# Reading the interface between a nanobody and a bacterial DNA methyltransferase

We begin with a 121-residue nanobody that sits with two loops, CDR2 and CDR3, against a bacterial DNA methyltransferase, or possibly one domain of it.

Target sequence: MTKLYNLKRQKQTRRRLRRDRTKAEAILWSRLRNRQLGYKFRRQYGIGKYVVDFCCPSVKLVVELDGGIHNSPEQAIKDRRRQKFLEDLGLRVKRYLNKDVASNLDDVLKDLFKVCKDLSVGEE

Starting nanobody: EVQLVESGGGLVQAGGFLRLSCELRGSTVSDYTMAWFRQAPGKEREFVAGMDWFELYAEFVKGRFTISRDNAKSTVYLQMSSLKPEDTAIYFCARSNSNNMLLEPENFAYWGRGTQVTVSS

Predicted starting complex, target first:
């Protein structure tokens, strides 16, 4: 009973995190699409063997949504490899927590706009 | 209708260099992922280099090739240096139909007829 219960709790946790990520992606996209921040974003963009959540090509920015620190150590290693791959290509990677997108969206958007602006300064 | 026309291939000695060109007719290069693939006799077509808003290279390139483009001329280039006999192949230019750097051949809708590169020892 205890063993089975723990497996069910782990499965429910994984299912909840996937739902929260999908919701956060939809929320952020609803505010990024159609140049609403003044920059053109793309979503679900493939790069090599990875698909990134969002990118803004004009400023070489990749945006990733993160489920939080409760993920396994194996996932942390994969995230570091992914980030290094993207950075080695000269792309800036910015991460936001799903919960911050869901609960602190205005702060996320303000930060994202500032990142985009700072990355574009060298083109005056 | 979109057409891709490669040129610049030929015979070259090992250690030499070539510049391949791919002119797009009926399309721009700036809105799409452009790539070079190659196919040696008896082998499958393999990715060499690609670009959209950044450049990506196959590991065997190891800094010897550079992809670039001229948006005004609707042209993509592959500058090849330090050529080796194993680089001998037909080189194909390709344009994606999606805004993506997924590098499998099935992600590319338009292909040129290819240009032969032969590297002698």
């Amino acid at each position: 009973m205890t063993k089975l219960y723990n497996l069910k709790r782990q499965k429910q946790t994984r299912r909840r995190l996937r739902r929260d990520r999908t919701k956060a992606e939809a929320i952020l996209w609803s505010r990024l699409r159609n140049r609403q921040l003044g920059y053109k974003f793309r979503r679900q963009y493939g790069i090599g063997k990875y698909v990134v959540d969002f990118c803004c090509p004009s400023v070489k920015l990749v945006v990733e949504l993160d489920g939080g620190i409760h993920n396994s150590p194996e996932q942390a290693i994969k995230d570091r490899r992914r980030q290094k791959f993207l950075e080695d290509l000269g792309l800036r990677v910015k991460r936001y927590l799903n919960k911050d997108v869901a609960s602190n969206l205005d702060d996320v958007l303000k930060d994202l706009f500032k990142v985009c602006k700072d990355l574009s300064v060298g083109e005056e | 209708e979109v057409q891709l026309v490669e040129s610049g291939g030929g015979l070259v000695q090992a250690g030499g260099f070539l510049r391949l060109s791919c002119e797009l007719r009926g399309s721009t290069v700036s809105d799409y992922t452009m790539a070079w693939f190659r196919q040696a006799p008896g082998k499958e077509r393999e990715f060499v280099a690609g670009m959209d808003w950044f450049e990506l290279y196959a590991e065997f390139v190891k800094g010897r090739f550079t992809i670039s483009r001229d948006n005004a001329k609707s042209t993509v280039y592959l500058q090849m240096s330090s050529l080796k006999p194993e680089d001998t192949a037909i080189y194909f230019c390709a344009r994606s139909n999606s805004n993506n750097m997924l590098l499998e051949p099935e992600n590319f809708a338009y292909w040129g007829r290819g240009t032969q590169v032969t590297v002698s020892s």

Numbering is sequential along each chain, with no antibody scheme. In CDR2, the binder's Asp52 forms a salt bridge with target Arg42, while Trp53, Phe54 and Leu56 rest on a largely hydrophobic surface that includes target Tyr45, Ile47, Leu89 and Leu91. In CDR3, binder residues 100 to 103 lie along the target's strand from Tyr45 toward Gly48.

Every structure and outcome you will see is a computed prediction of the interface, and none comes from the bench. Each variant is built on the best design so far, which I call the current lead.

## 1. Thr33→Met

The binder's Thr33, in CDR1, only grazes target Tyr45. With methionine here, the model predicts essentially unaltered binding. The longer side chain finds no lasting contact, so this position probably contributes little. We keep threonine.

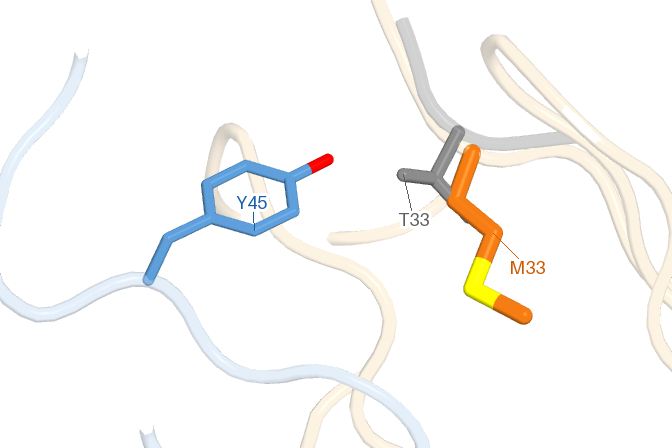
Thr33→Met beside target Tyr45, with the old side chain gray, the new one orange and target residues blue. Here and below, any dashes link polar atoms that lie close in one sampled model; the discussion ignores those that don't recur across predictions.

## 2. Trp53→Leu + Asn100→Asp

In CDR2, Trp53 hydrogen-bonds to target Tyr45 and lies against it, Cys55, Pro57, Lys60 and Leu91. In CDR3, Asn100 touches target Tyr45 and Gly46 and hydrogen-bonds to the glycine's backbone.

Against the current lead, predicted binding is judged far worse, and the model cannot place the nanobody reliably. Leucine offers less surface and aspartate adds a charge, but this pair cannot tell us which matters. We take neither.

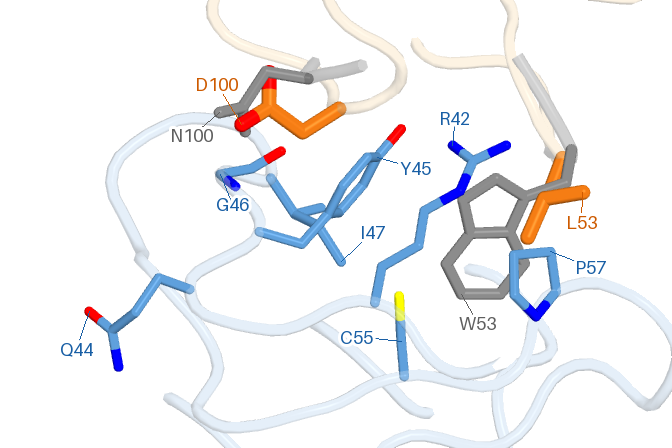
Trp53→Leu + Asn100→Asp laid onto the lead's pose, near target Arg42, Tyr45, Gly46 and Pro57.

## 3. Phe54→Gly

The binder's Phe54, in CDR2, nestles against target Ile47, Leu89 and Leu91. Following this change, the nanobody is expected to bind much less tightly. No dependable pose emerges. Glycine probably leaves that greasy patch uncovered and may also loosen the loop, so we set it aside.

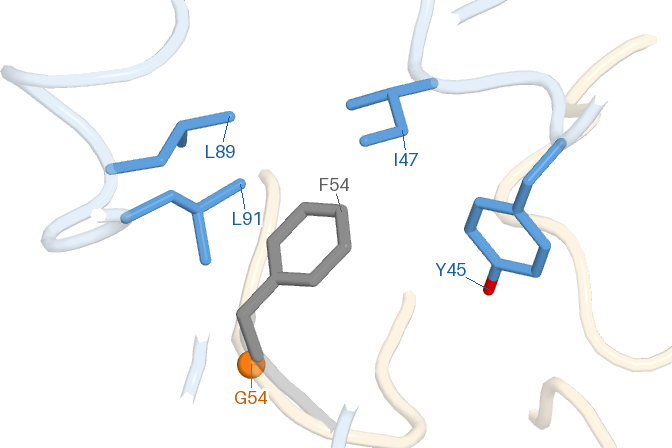
Phe54→Gly laid onto the lead's pose, with target Ile47, Leu89 and Leu91.

## 4. Leu56→Tyr

Further along CDR2, Leu56 leans on Leu89 in a target helix. The tyrosine variant is predicted to bind far less avidly than the current lead. Its placement is uncertain, and I suspect a broad ring with a polar tip fits poorly here. Leucine stays.

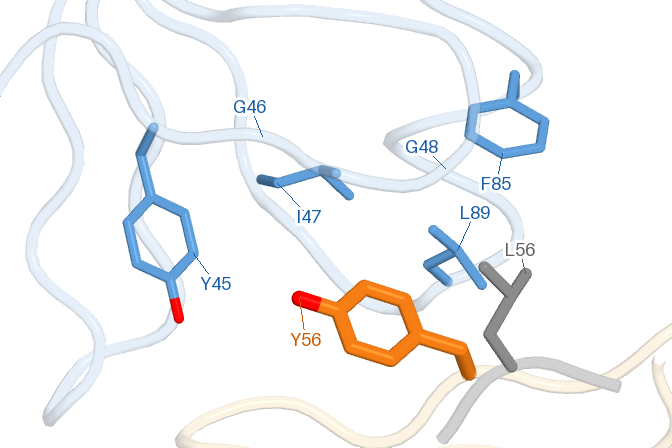
Leu56→Tyr near target Ile47, Phe85 and Leu89.

## 5. Leu56→Lys

Now lysine replaces that same binder leucine beside target Leu89. On evaluation, its computed binding is much weaker, again without a settled pose. A charged tip is a poor partner for leucine, and together with the tyrosine result this suggests a preference for something compact and nonpolar. The lead is unchanged.

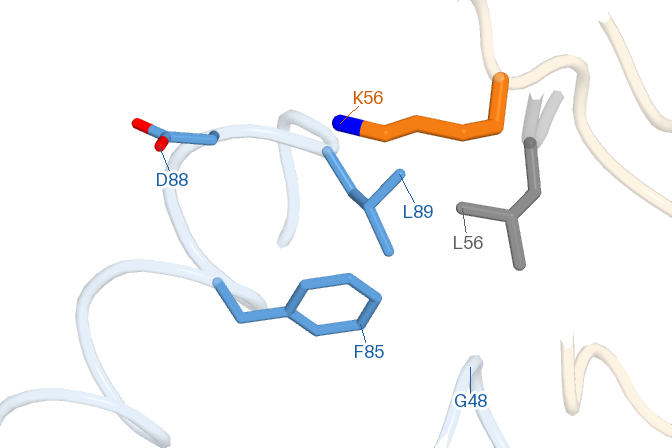
Leu56→Lys near target Phe85, Asp88 and Leu89.

## 6. Asn100→Asp

Here we change only the binder's Asn100, which touches target Tyr45 and hydrogen-bonds to the backbone of Gly46. Predicted affinity worsens sharply, and the model finds no convincing arrangement.

Aspartate has nearly the same shape, so the likely trouble is its charge or the loss of a hydrogen-bond donor. We drop it. Since it does this much alone, variant 2 tells us little about Leu53.

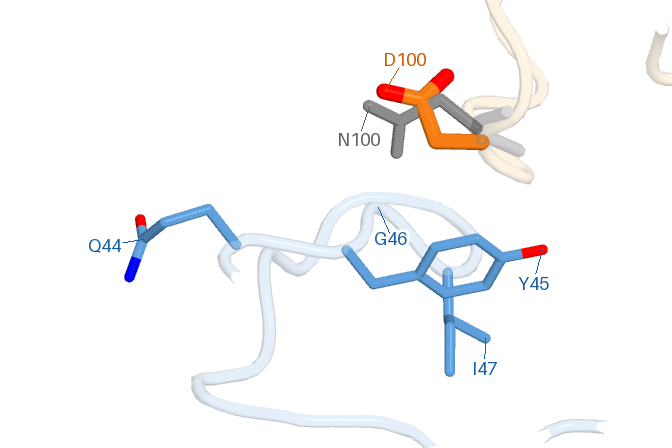
Asn100→Asp beside target Tyr45 and Gly46.

## 7. Phe54→Tyr

This change adds a hydroxyl to the binder ring that meets target Ile47, Leu89 and Leu91. The model predicts severely impaired binding and gives no trustworthy pose. Perhaps the patch has no room for the hydroxyl, or cannot repay the cost of taking it out of water. We do not keep it.

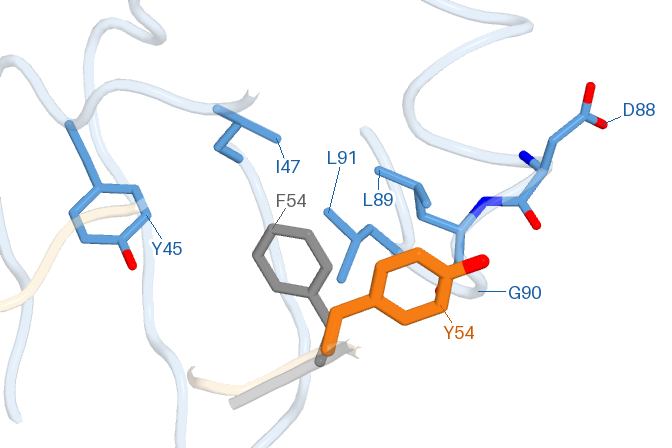
Phe54→Tyr laid onto the lead's pose, among target Ile47, Leu89 and Leu91.

## 8. Asn99→Ser

The binder's Asn99, in CDR3, just brushes target Arg42 and Tyr45. With serine, modelled binding is judged far worse than the current lead's, and the docking becomes unreliable. Such light contacts do not explain the result, though asparagine may help shape the loop. It stays.

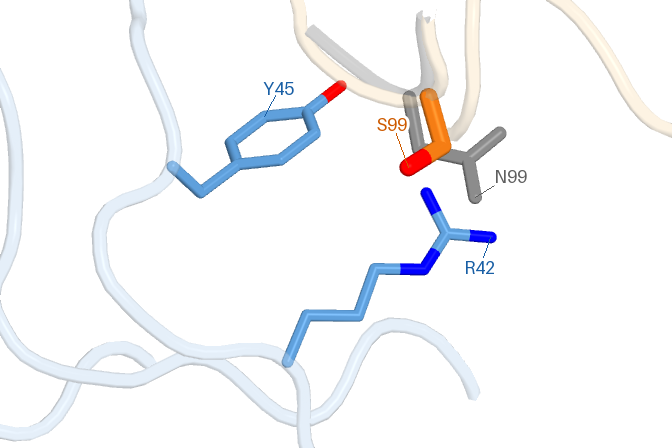
Asn99→Ser laid onto the lead's pose, near target Arg42 and Tyr45.

## 9. Phe54→His + Asn100→Asp

The binder's Phe54 covers target Ile47, Leu89 and Leu91, while Asn100 sits on Tyr45 and Gly46. Following both changes, the nanobody is expected to bind far less tightly, with no well-defined pose. Polar histidine may suit the patch badly, but Asp100 alone could account for the loss. Neither goes forward.

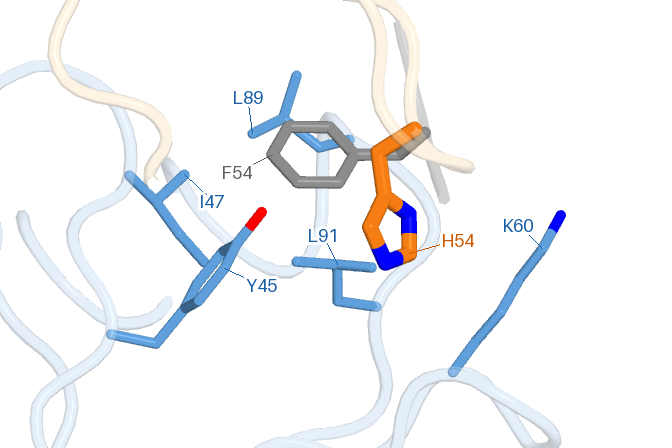
Phe54→His laid onto the lead's pose, near target Ile47, Leu89 and Leu91.

## 10. Phe54→Met

Next, methionine replaces the binder's ring against target Ile47, Leu89 and Leu91. This variant is predicted to bind more avidly, and it becomes the current lead.

Of those three partners, Met54 keeps only Leu89. The binder's Leu103 gains a backbone hydrogen bond with target Gly48, but Asp52 loses its bonds to target Arg42 and Tyr45, and Trp53 leaves Lys60. The contacts alone hardly explain the gain. Plausibly a flexible, nonpolar side chain lets the loops settle while still supplying the hydrophobic bulk that glycine lacks.

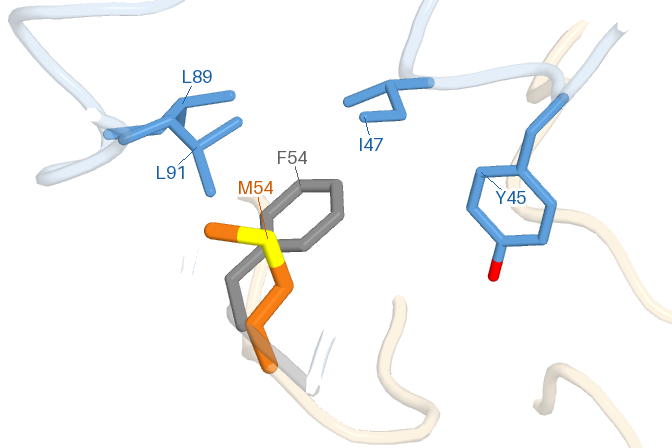
Phe54→Met with target Tyr45, Ile47, Leu89 and Leu91.

## 11. Trp53→Glu + Asn100→Thr

The binder's Trp53 now hydrogen-bonds to target Tyr45 and touches it, Cys55, Pro57 and Leu91. Asn100 rests on target Tyr45 and Gly46. On evaluation, computed binding is weaker than the current lead's.

Glu53 forms salt bridges with target Lys40 and Arg42, and Thr100 hydrogen-bonds to the Gly46 backbone. The binder's Asp52 regains its bond to target Tyr45, and Met54 trades Leu89 for Ile47 and Pro57. Both changed positions stop packing against Tyr45, which may outweigh the new bonds, but we cannot apportion the cost. The pair is left behind.

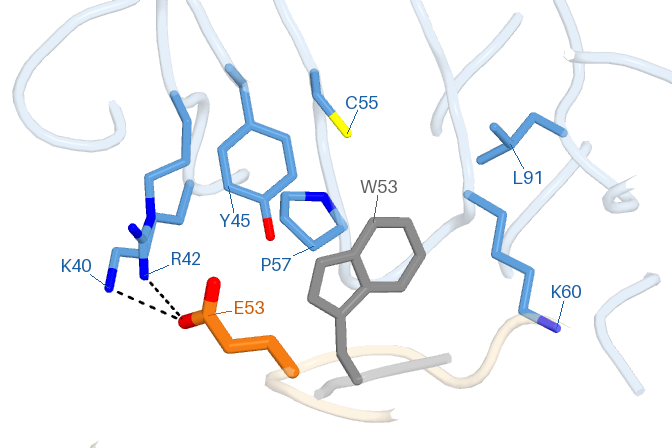
Trp53→Glu with target Lys40, Arg42, Tyr45 and Pro57.

## 12. Asp52→Tyr + Trp53→Glu

In the current lead, Asp52 makes only glancing contact with target Tyr45, while its CDR2 neighbour Trp53 spans target Tyr45, Cys55, Pro57 and Leu91. Predicted affinity improves greatly, and we carry both changes forward.

Glu53 pairs with target Lys40 and Arg42, hydrogen-bonds to Tyr45 and touches Pro57. Tyr52 merely skims target Arg42 and Tyr45. The binder's Met54 moves off target Leu89 onto Ile47, Pro57 and Lys60.

Notice that variant 11 has the same salt bridges, so they alone do not secure a gain. Keeping Asn100 may matter, as may removing the negative charge next to Glu53. Neither change can take sole credit.

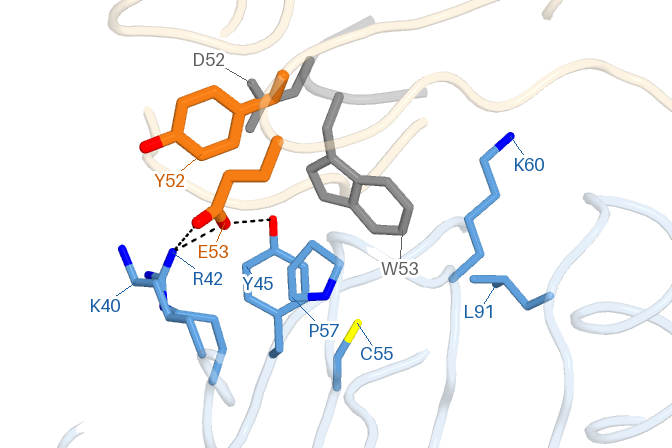
Asp52→Tyr + Trp53→Glu with target Lys40, Arg42, Tyr45 and Pro57.

## 13. Leu56→Phe + Leu102→Ala

The binder's Leu56 now touches target Leu91. In CDR3, Leu102 lies against target Gly46 and Lys49 and shares a backbone hydrogen bond with Gly46. The model predicts heavily impaired binding.

The nanobody shifts: Phe56 meets target Leu89, and Ala102 holds no stable contact. New contacts appear, including a salt bridge from binder Glu55 to target Lys60, but Glu53 loses Lys40, Met54 loses Ile47 and Asn100 loses Tyr45. Extra bulk in one loop, less in the other, or both could be responsible. Both leucines stay.

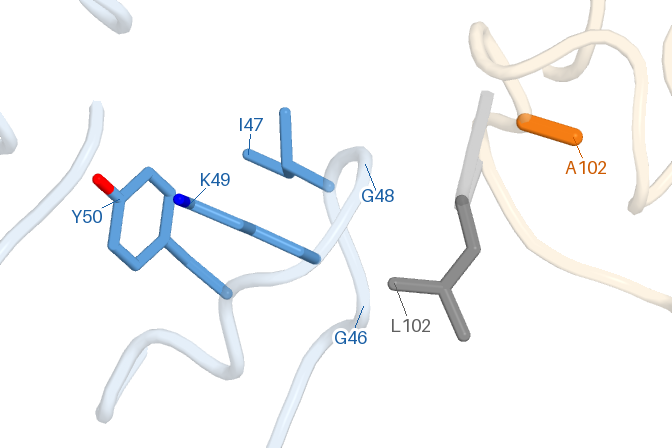
Leu102→Ala beside target Gly46, Gly48 and Lys49.

## 14. Glu59→Asp

The binder's Glu59, in CDR2, lies against target Asp88. With aspartate, predicted binding is judged about equivalent. The shorter acid keeps the contact, with its negative charge close to the target's. Swapping one acid for another probably alters little, and we retain glutamate.

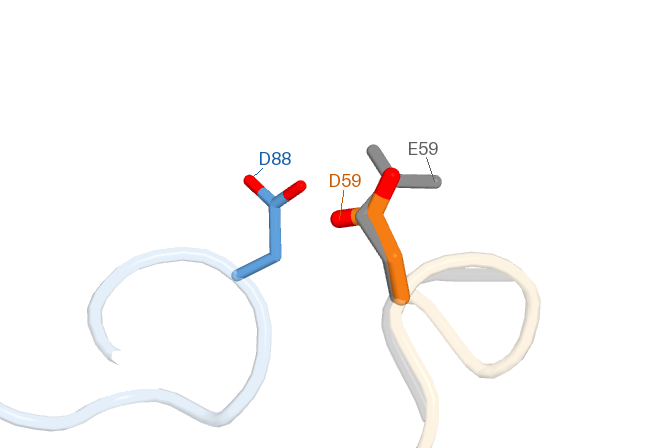
Glu59→Asp next to target Asp88.

## 15. Glu53→Lys

This reverses the charge of the binder's Glu53, which engages target Lys40, Arg42, Tyr45 and Pro57. Following the change, the nanobody is expected to bind less tightly.

Lys53 touches target Arg42 and Pro57, but the salt bridges and hydrogen bond are gone, and positive charge now faces Arg42. The binder's Met101 also loses target Tyr45. This single change suggests that the basic patch prefers an acid to a base, so Glu53 stays.

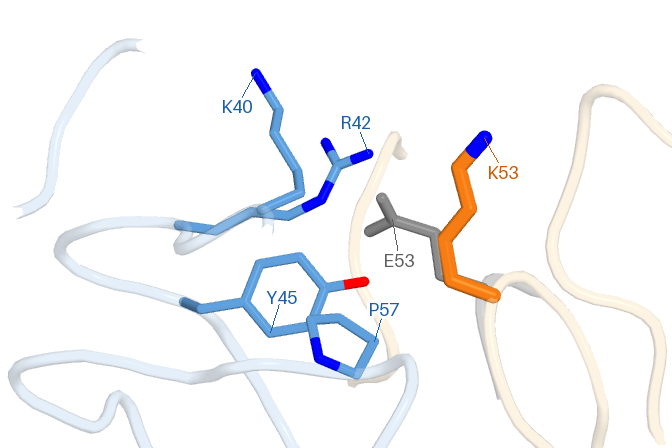
Glu53→Lys with target Lys40, Arg42, Tyr45 and Pro57.

## What this target wants

The best design overall is variant 12, carrying Asp52→Tyr + Trp53→Glu + Phe54→Met. Its interface is confidently modelled, and its predicted binding is far better than the start's.

Final nanobody: EVQLVESGGGLVQAGGFLRLSCELRGSTVSDYTMAWFRQAPGKEREFVAGMYEMELYAEFVKGRFTISRDNAKSTVYLQMSSLKPEDTAIYFCARSNSNNMLLEPENFAYWGRGTQVTVSS

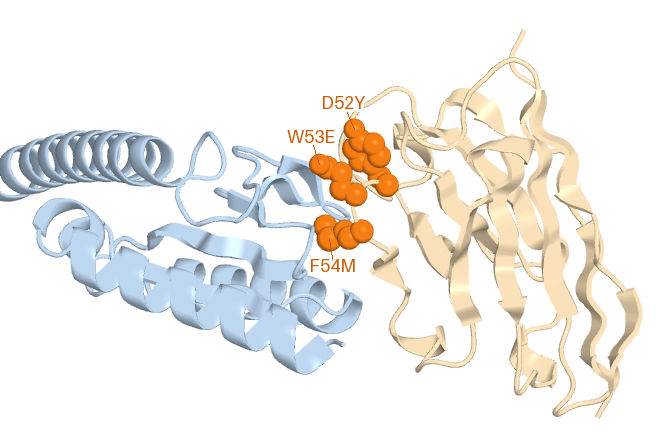
The whole final complex, with the target pale blue, the binder pale orange and the side chains that differ from the start as orange spheres.

In CDR2, the predictions favor glutamate at binder position 53, facing target Lys40 and Arg42, in company with Tyr52. At 54 they favor flexible, nonpolar methionine over target Ile47, Pro57 and Leu91, and at 56 a compact leucine.

In CDR3, they favor keeping Asn99 and Asn100 near target Arg42 and Tyr45, with Met101, Leu102 and Leu103 hydrogen-bonded backbone to backbone along target Gly46 and Gly48. Binder positions 33 and 59 tolerate the one alternative tried at each.

The predictions argue against lysine at binder position 53, glycine or tyrosine at 54, tyrosine or lysine at 56, serine at 99, aspartate at 100, and Phe56 combined with Ala102.